Researcher: The target is a thioredoxin-like fold domain-containing protein from a Thermoprotei archaeon: MHVLEIILPYDVDPELEEKYRRLKYMVKAEVKVVTVNYSTFKEYLEYIKEMYGGRRLVEYIYVDAEDLPVFILDGQVIVEGNYPEVYELLELLRYYGIRTRRKRQYVF

The starting nanobody, numbered sequentially along its chain, is: QVQLQESGGGLVQPGGSLRLSCAASGSIVSDYYTGWYRQPPGKQREWVATILPDGETDYADSVKGRFAISRDNAKNTVYLQMNDLKPEDTAVYYCNAFGVPEDSWGQGTQVTVSS

Predicted structure:
Amino acid sequence: MHVLEIILPYDVDPELEEKYRRLKYMVKAEVKVVTVNYSTFKEYLEYIKEMYGGRRLVEYIYVDAEDLPVFILDGQVIVEGNYPEVYELLELLRYYGIRTRRKRQYVF
Amino acid sequence: QVQLQESGGGLVQPGGSLRLSCAASGSIVSDYYTGWYRQPPGKQREWVATILPDGETDYADSVKGRFAISRDNAKNTVYLQMNDLKPEDTAVYYCNAFGVPEDSWGQGTQVTVSS
């Protein structure tokens, strides 16, 4: 199963955070959204690398706290430093082979 | 265009039960997602449960096994059955309609769990 991890600064707009959390209803992937403060970001990233250690893609995660937000698909950074619209993120996930769960009439 | 009206909150002792209602108008409740959220005193609003258009349900870990979300399409109403209530469940509970162009929120109903 594919895993999308979304790392947000803890002071992110709550409405935007919620929109990303709702992606779990739209895609065939496990979606994890975590808010971090900038002082603990690197500790969380090391935790992710240990969780996916031994997988080739995880070994290329090189981001700093200034690069938040970060979107990581199966250990590969696919977005950093900006907040994509949900439709843009869905198109990007489809490019990586992630299937949607719903007909297009359910728009977020 | 979806209008939501919560009811069913109140004061209850630990271990007790309450059922919250979210009556909807302006749209058919099975055409969108309905979520329950809560805001504990002094904390940010947090997600509790969601019911999907197809009837599938999803819950926050902290309420799994104690809370049940359900829907009555004939009454255009979504419910949150809350059992085995604990003091940490004390919050203002909100229902929310999403999966439509504009999210709609109810005004909230207070749940207080106190001995």

Modeller: Every gain, loss or unchanged result here, like every structure, is computed rather than measured.

Researcher: The first mutant changes the binder's Leu52 to Gly and Asn96 to Phe. Leu52 in CDR2 rests against target Tyr25, and Asn96 in CDR3 hydrogen-bonds to target Arg22. What happens?

Modeller: Predicted binding is much weaker, with no reliable pose. Glycine probably gives up packing, and phenylalanine's side chain cannot make that hydrogen bond, though neither is tested alone.

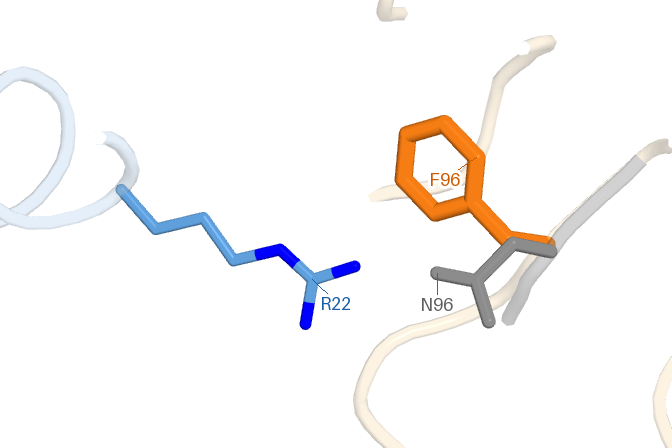
Asn96 to Phe overlaid on the earlier pose near target Arg22, with the old side chain gray, the new orange and the target blue. Throughout, dashed lines are the polar contacts of just the one model drawn; a bond that most other predictions lack is treated as absent in the text.

Researcher: What about Asp31 to Thr in CDR1 and Gly99 to Tyr in CDR3? Asp31 grazes target Tyr106, and Gly99 brushes target Val107 and Phe108.

Modeller: Predicted affinity decreases, and the binder's placement is uncertain. A bulky ring may fit poorly at position 99.

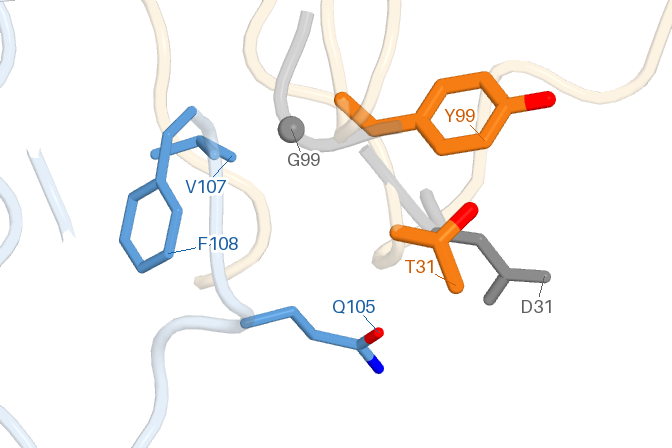
Gly99 to Tyr and Asp31 to Thr, with target Gln105, Val107 and Phe108.

Researcher: In CDR1, Tyr33 lies against target Tyr25, Tyr106 and Phe108. How does Tyr33 to Asn fare alongside Leu52 to Phe?

Modeller: That mutant is far less likely to bind, by the model. No clear pose emerges, but asparagine plausibly lacks the surface to replace an aromatic ring.

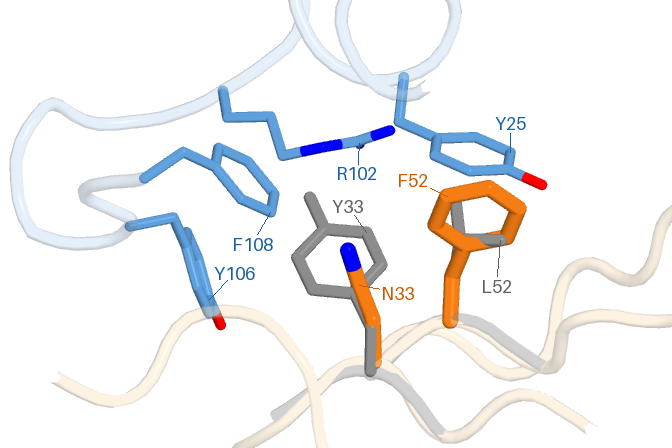
Tyr33 to Asn and Leu52 to Phe, overlaid near target Tyr25, Tyr106 and Phe108.

Researcher: And Asp31 to Gly, Leu52 to Ile and Asn96 to Arg, where the originals meet target Tyr106, Tyr25 and Arg22 respectively?

Modeller: Together they are expected to reduce affinity sharply. The geometry is unresolved, though the new arginine could repel target Arg22.

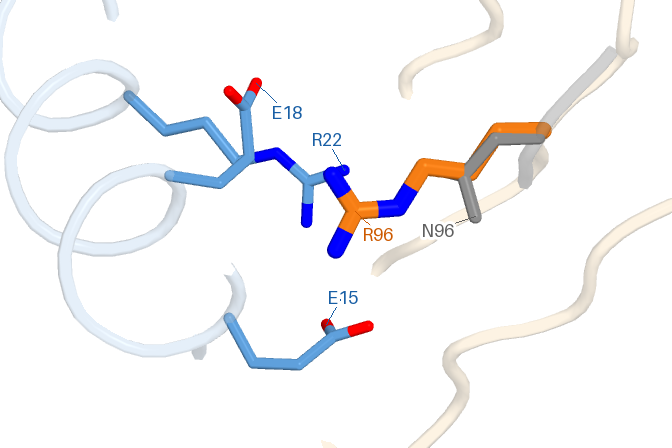
Asn96 to Arg, overlaid near target Glu15, Glu18 and Arg22.

Researcher: Next come Asp31 to Glu and Thr34 to Val in CDR1. Of these, only Asp31 reaches the target, lightly, at Tyr106.

Modeller: Predicted affinity is essentially unchanged. Neither new residue makes a lasting contact, which may be why. The starting sequence remains the working design.

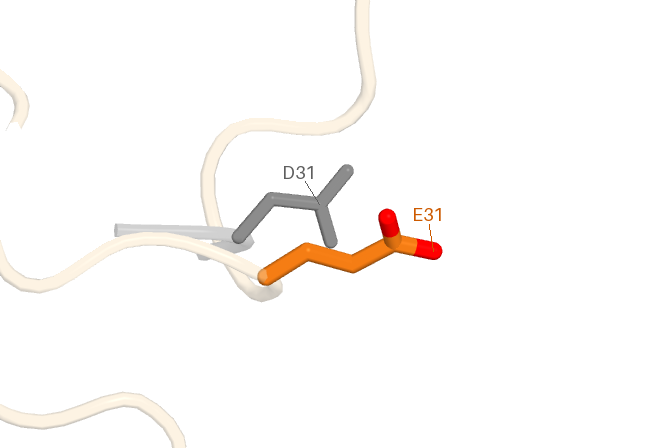
Asp31 to Glu, with no target residue close enough to draw.

Researcher: What of Tyr33 to Asp and Leu52 to Arg, replacing two residues that press on target Tyr25?

Modeller: Predicted binding is far weaker, without a dependable pose. Charged groups seem poor replacements for nonpolar packing around that ring.

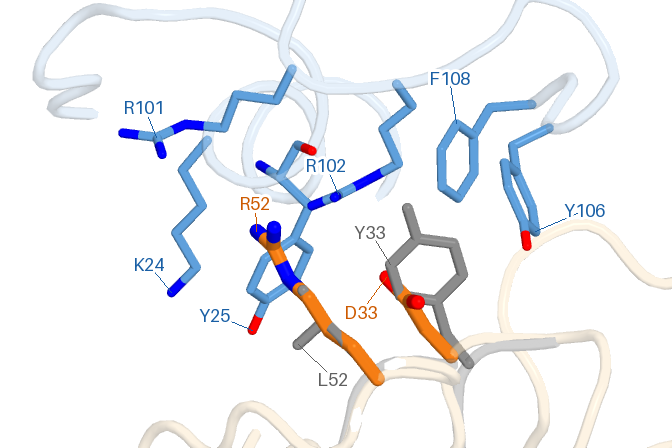
Tyr33 to Asp and Leu52 to Arg, overlaid near target Tyr25, Tyr106 and Phe108.

Researcher: Another mutant pairs Ser30 to Asp with Tyr33 to Phe. Ser30 has no stable contact, while Tyr33 meets target Tyr25, Tyr106 and Phe108.

Modeller: Predicted affinity increases, and this becomes the working design. Phe33 keeps those aromatic partners, Asp30 stays unengaged, and binder Gly99 gains a backbone hydrogen bond with target Val107. The tyrosine hydroxyl appears dispensable, but either substitution could supply the gain.

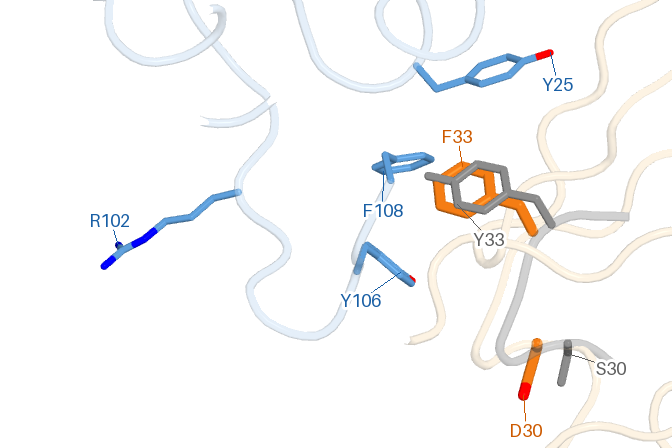
Tyr33 to Phe and Ser30 to Asp, with target Tyr25, Tyr106 and Phe108.

Researcher: Now take Phe33 to Asn, Phe98 to His and Pro101 to Val. In CDR3, Phe98 shares target Tyr25 and Phe108 with Phe33 and also touches target Arg22, while Pro101 skims target Val107.

Modeller: The model makes binding much less likely and cannot place the binder securely. Making both phenylalanines polar probably undermines the central packing.

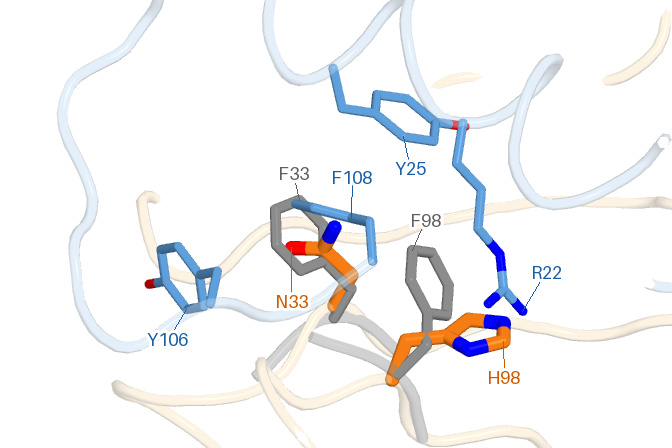
Phe33 to Asn and Phe98 to His, overlaid near target Arg22, Tyr25 and Phe108.

Researcher: Suppose those same contacts stay nonpolar, through Phe33 to Met and Phe98 to Leu, with Asp31 to Gly beside target Tyr106?

Modeller: Predicted affinity decreases steeply, leaving no trustworthy pose. Ring shape may matter beyond hydrophobicity, although the glycine could also loosen CDR1.

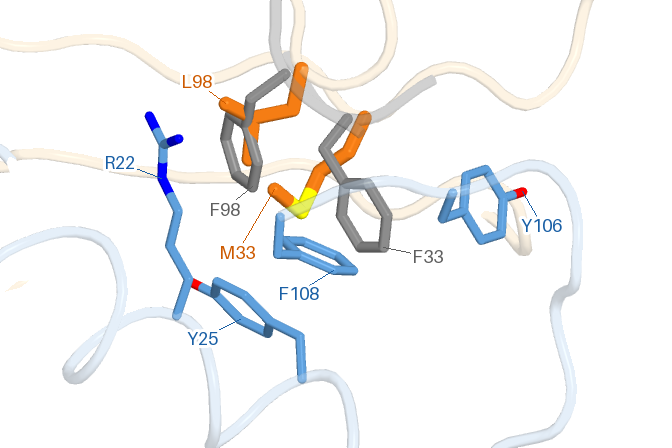
Phe98 to Leu and Phe33 to Met, overlaid near target Arg22, Tyr25 and Phe108.

Researcher: What do Gly99 to Asp and Val100 to Ala do? Gly99 bonds to the backbone of target Val107, which Val100 just brushes.

Modeller: They are expected to reduce affinity greatly. The new contacts are unknown, but the pair may disturb how CDR3 lies along the target's tail.

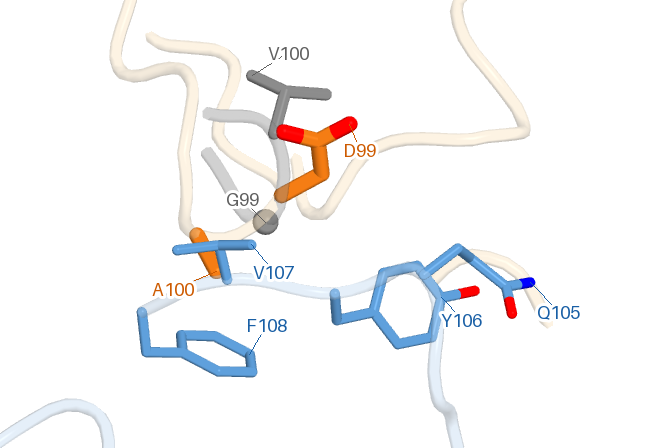
Gly99 to Asp and Val100 to Ala, overlaid near target Tyr106, Val107 and Phe108.

Researcher: Consider Leu52 to Phe, Phe98 to His and Gly99 to Glu. The first two positions touch target Tyr25, and the third bonds to target Val107.

Modeller: Predicted binding is much weaker, and no convincing complex forms. Altered packing around target Tyr25 is one possible cause among these simultaneous changes.

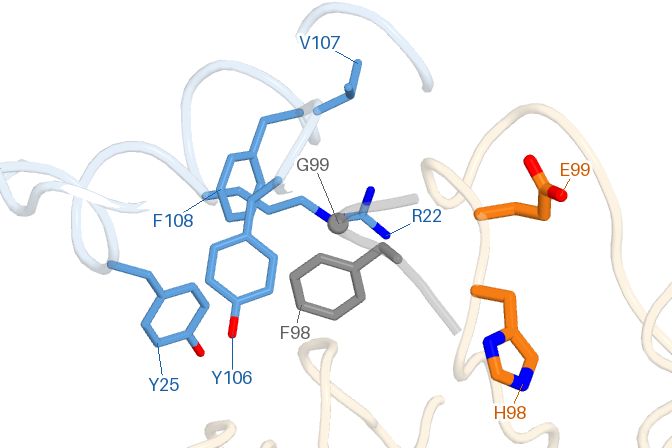
Phe98 to His and Gly99 to Glu, overlaid near target Arg22, Tyr25 and Val107.

Researcher: How about Gly55 to Glu with Val100 to Ala? Gly55 in CDR2 has no steady partner, and Val100 grazes target Val107.

Modeller: This mutant is less likely to bind, by the model. Its pose is uncertain, and such sparse original contacts do not explain the loss.

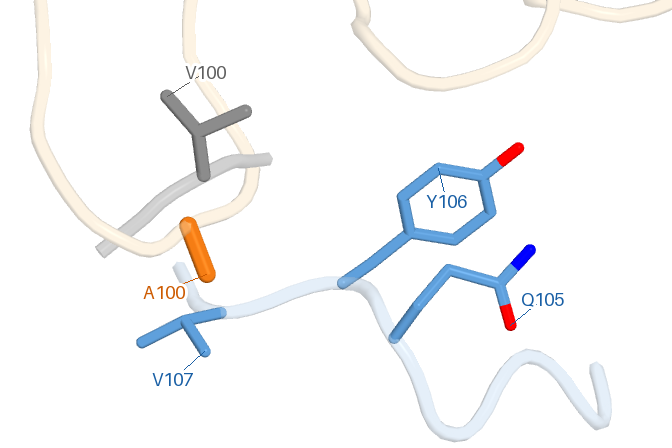
Val100 to Ala, overlaid near target Gln105, Tyr106 and Val107.

Researcher: And Gly99 to Asp with Pro101 to Tyr, changing the backbone partner of target Val107 and a residue that skims it?

Modeller: Predicted binding is stronger, so both enter the working design. The pose shifts: Asp99 forms a salt bridge with target Lys103, and Tyr101 leans on target Tyr87. Binder Phe33 and Phe98 leave target Phe108 and, with binder Val100, settle against target Met26. Since Asp99 also appears in a mutant predicted to be far weaker, its value probably depends on its neighbours and the pose.

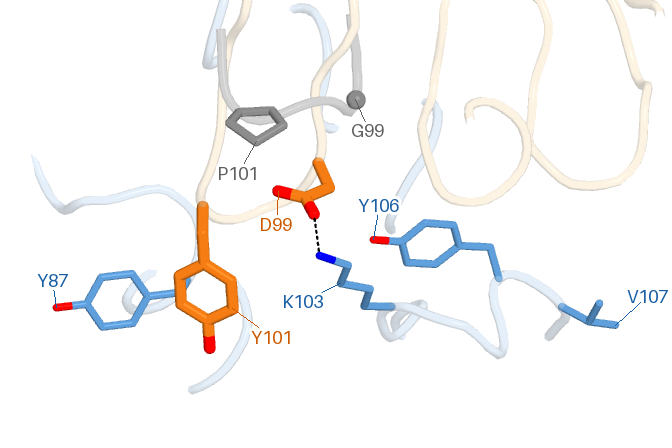
Gly99 to Asp and Pro101 to Tyr, with target Tyr87, Lys103 and Val107.

Researcher: What follows from Thr50 to Leu and Asp99 to Trp? Thr50 in CDR2 touches target Tyr25, and Asp99 holds that salt bridge.

Modeller: Predicted affinity decreases. Leu50 still meets target Tyr25, but Trp99 only grazes target Gln105. Binder Phe98 loses target Tyr25, and binder Val100 trades target Met26 for Tyr87. The lost charge pair and rearranged packing may both contribute.

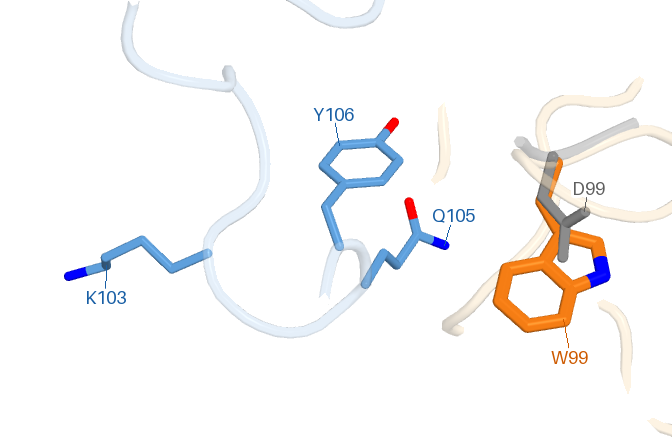
Asp99 to Trp, with target Lys103, Gln105 and Tyr106.

Researcher: Next are Gly55 to Glu, Asn96 to Ser and Val100 to Ala. Gly55 lacks a partner, Asn96 bonds to target Arg22, and Val100 sits against target Met26, Val86 and Leu90.

Modeller: These are expected to enhance affinity, and all join the working design. Glu55 makes no steady contact, Ser96 keeps the hydrogen bond, and Ala100 nestles against target Tyr87 with a backbone-to-backbone hydrogen bond. The smaller alanine may let the loop approach closer. Glu55 and Ala100 lower predicted affinity in the earlier design, so the shifted CDR3 setting or Ser96 probably matters.

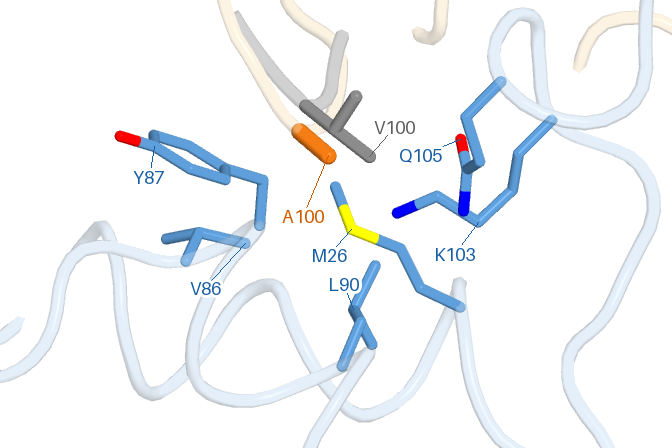
Val100 to Ala, with target Met26, Val86, Tyr87 and Leu90.

Researcher: What about Asp31 to Trp, Phe33 to Arg and Thr50 to Arg? Asp31 now brushes target Arg104, Phe33 covers target Tyr25 and Met26, and Thr50 touches and hydrogen-bonds to that tyrosine.

Modeller: Binding becomes far less likely, by the model, with no settled pose. The arginines probably disrupt packing while adding positive charge to an already basic patch.

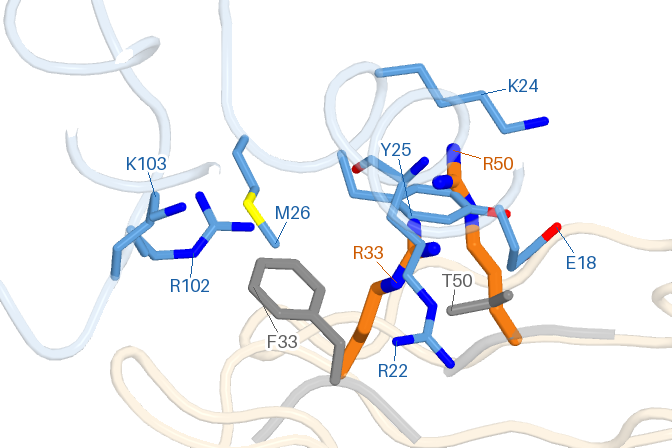
Phe33 to Arg and Thr50 to Arg, overlaid near target Arg22, Lys24, Tyr25 and Met26.

Researcher: And Ile28 to Asp with Glu56 to Pro? Ile28 in CDR1 has no regular contact, while Glu56 in CDR2 forms a salt bridge with target Arg101.

Modeller: Predicted binding holds about level, so the working design stays. Neither new residue engages the target, while binder Ala100 and Tyr101 gain packing against target Arg102. Either the bridge contributes little or that packing compensates.

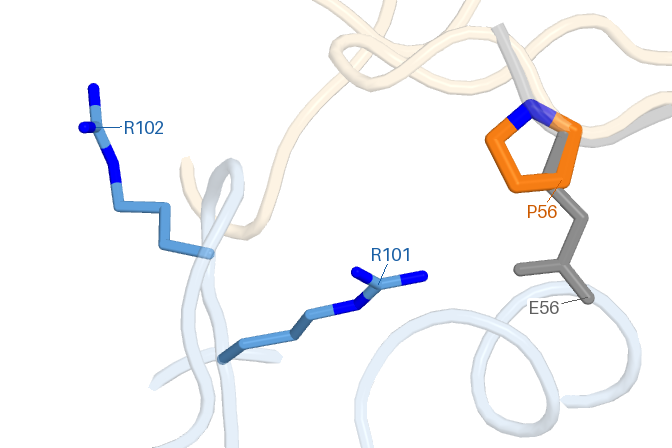
Glu56 to Pro, with target Arg101 and Arg102.

Researcher: Which design comes out best overall?

Modeller: It carries Ser30 to Asp, Tyr33 to Phe, Gly55 to Glu, Asn96 to Ser, Gly99 to Asp, Val100 to Ala and Pro101 to Tyr. Predicted binding is much stronger than at the start, with moderate confidence in the interface. Its sequence is: QVQLQESGGGLVQPGGSLRLSCAASGSIVDDYFTGWYRQPPGKQREWVATILPDEETDYADSVKGRFAISRDNAKNTVYLQMNDLKPEDTAVYYCSAFDAYEDSWGQGTQVTVSS

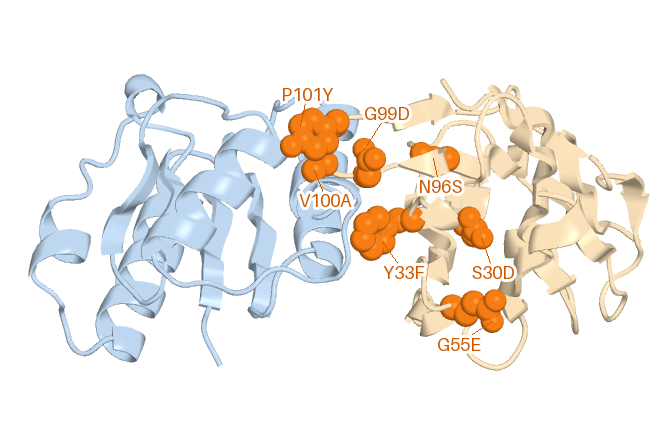
The final complex, with the target pale blue, the binder pale orange and side chains differing from the start as orange spheres.

Researcher: What does this target want from a binder?

Modeller: The predictions favor phenylalanines at binder positions 33 and 98 against target Tyr25 and Met26, with Thr50 and Leu52 also enclosing that tyrosine. Polar binder residues surround this core: Tyr37, Ser96 and Asp103 engage target Arg22, Asp58 pairs with target Lys24, and Arg45 with target Glu15. In CDR3, a small Ala100 and an aromatic Tyr101 suit target Tyr87 in the shifted pose. Asp99 accompanies them, though its salt bridge is not among the final contacts.

The predictions disfavor mutants that remove the core phenyl rings, put charges at binder positions 33, 50 or 52, or place bulky residues at 96 or 99. All these substitutions come in combinations, so each individual preference is an inference.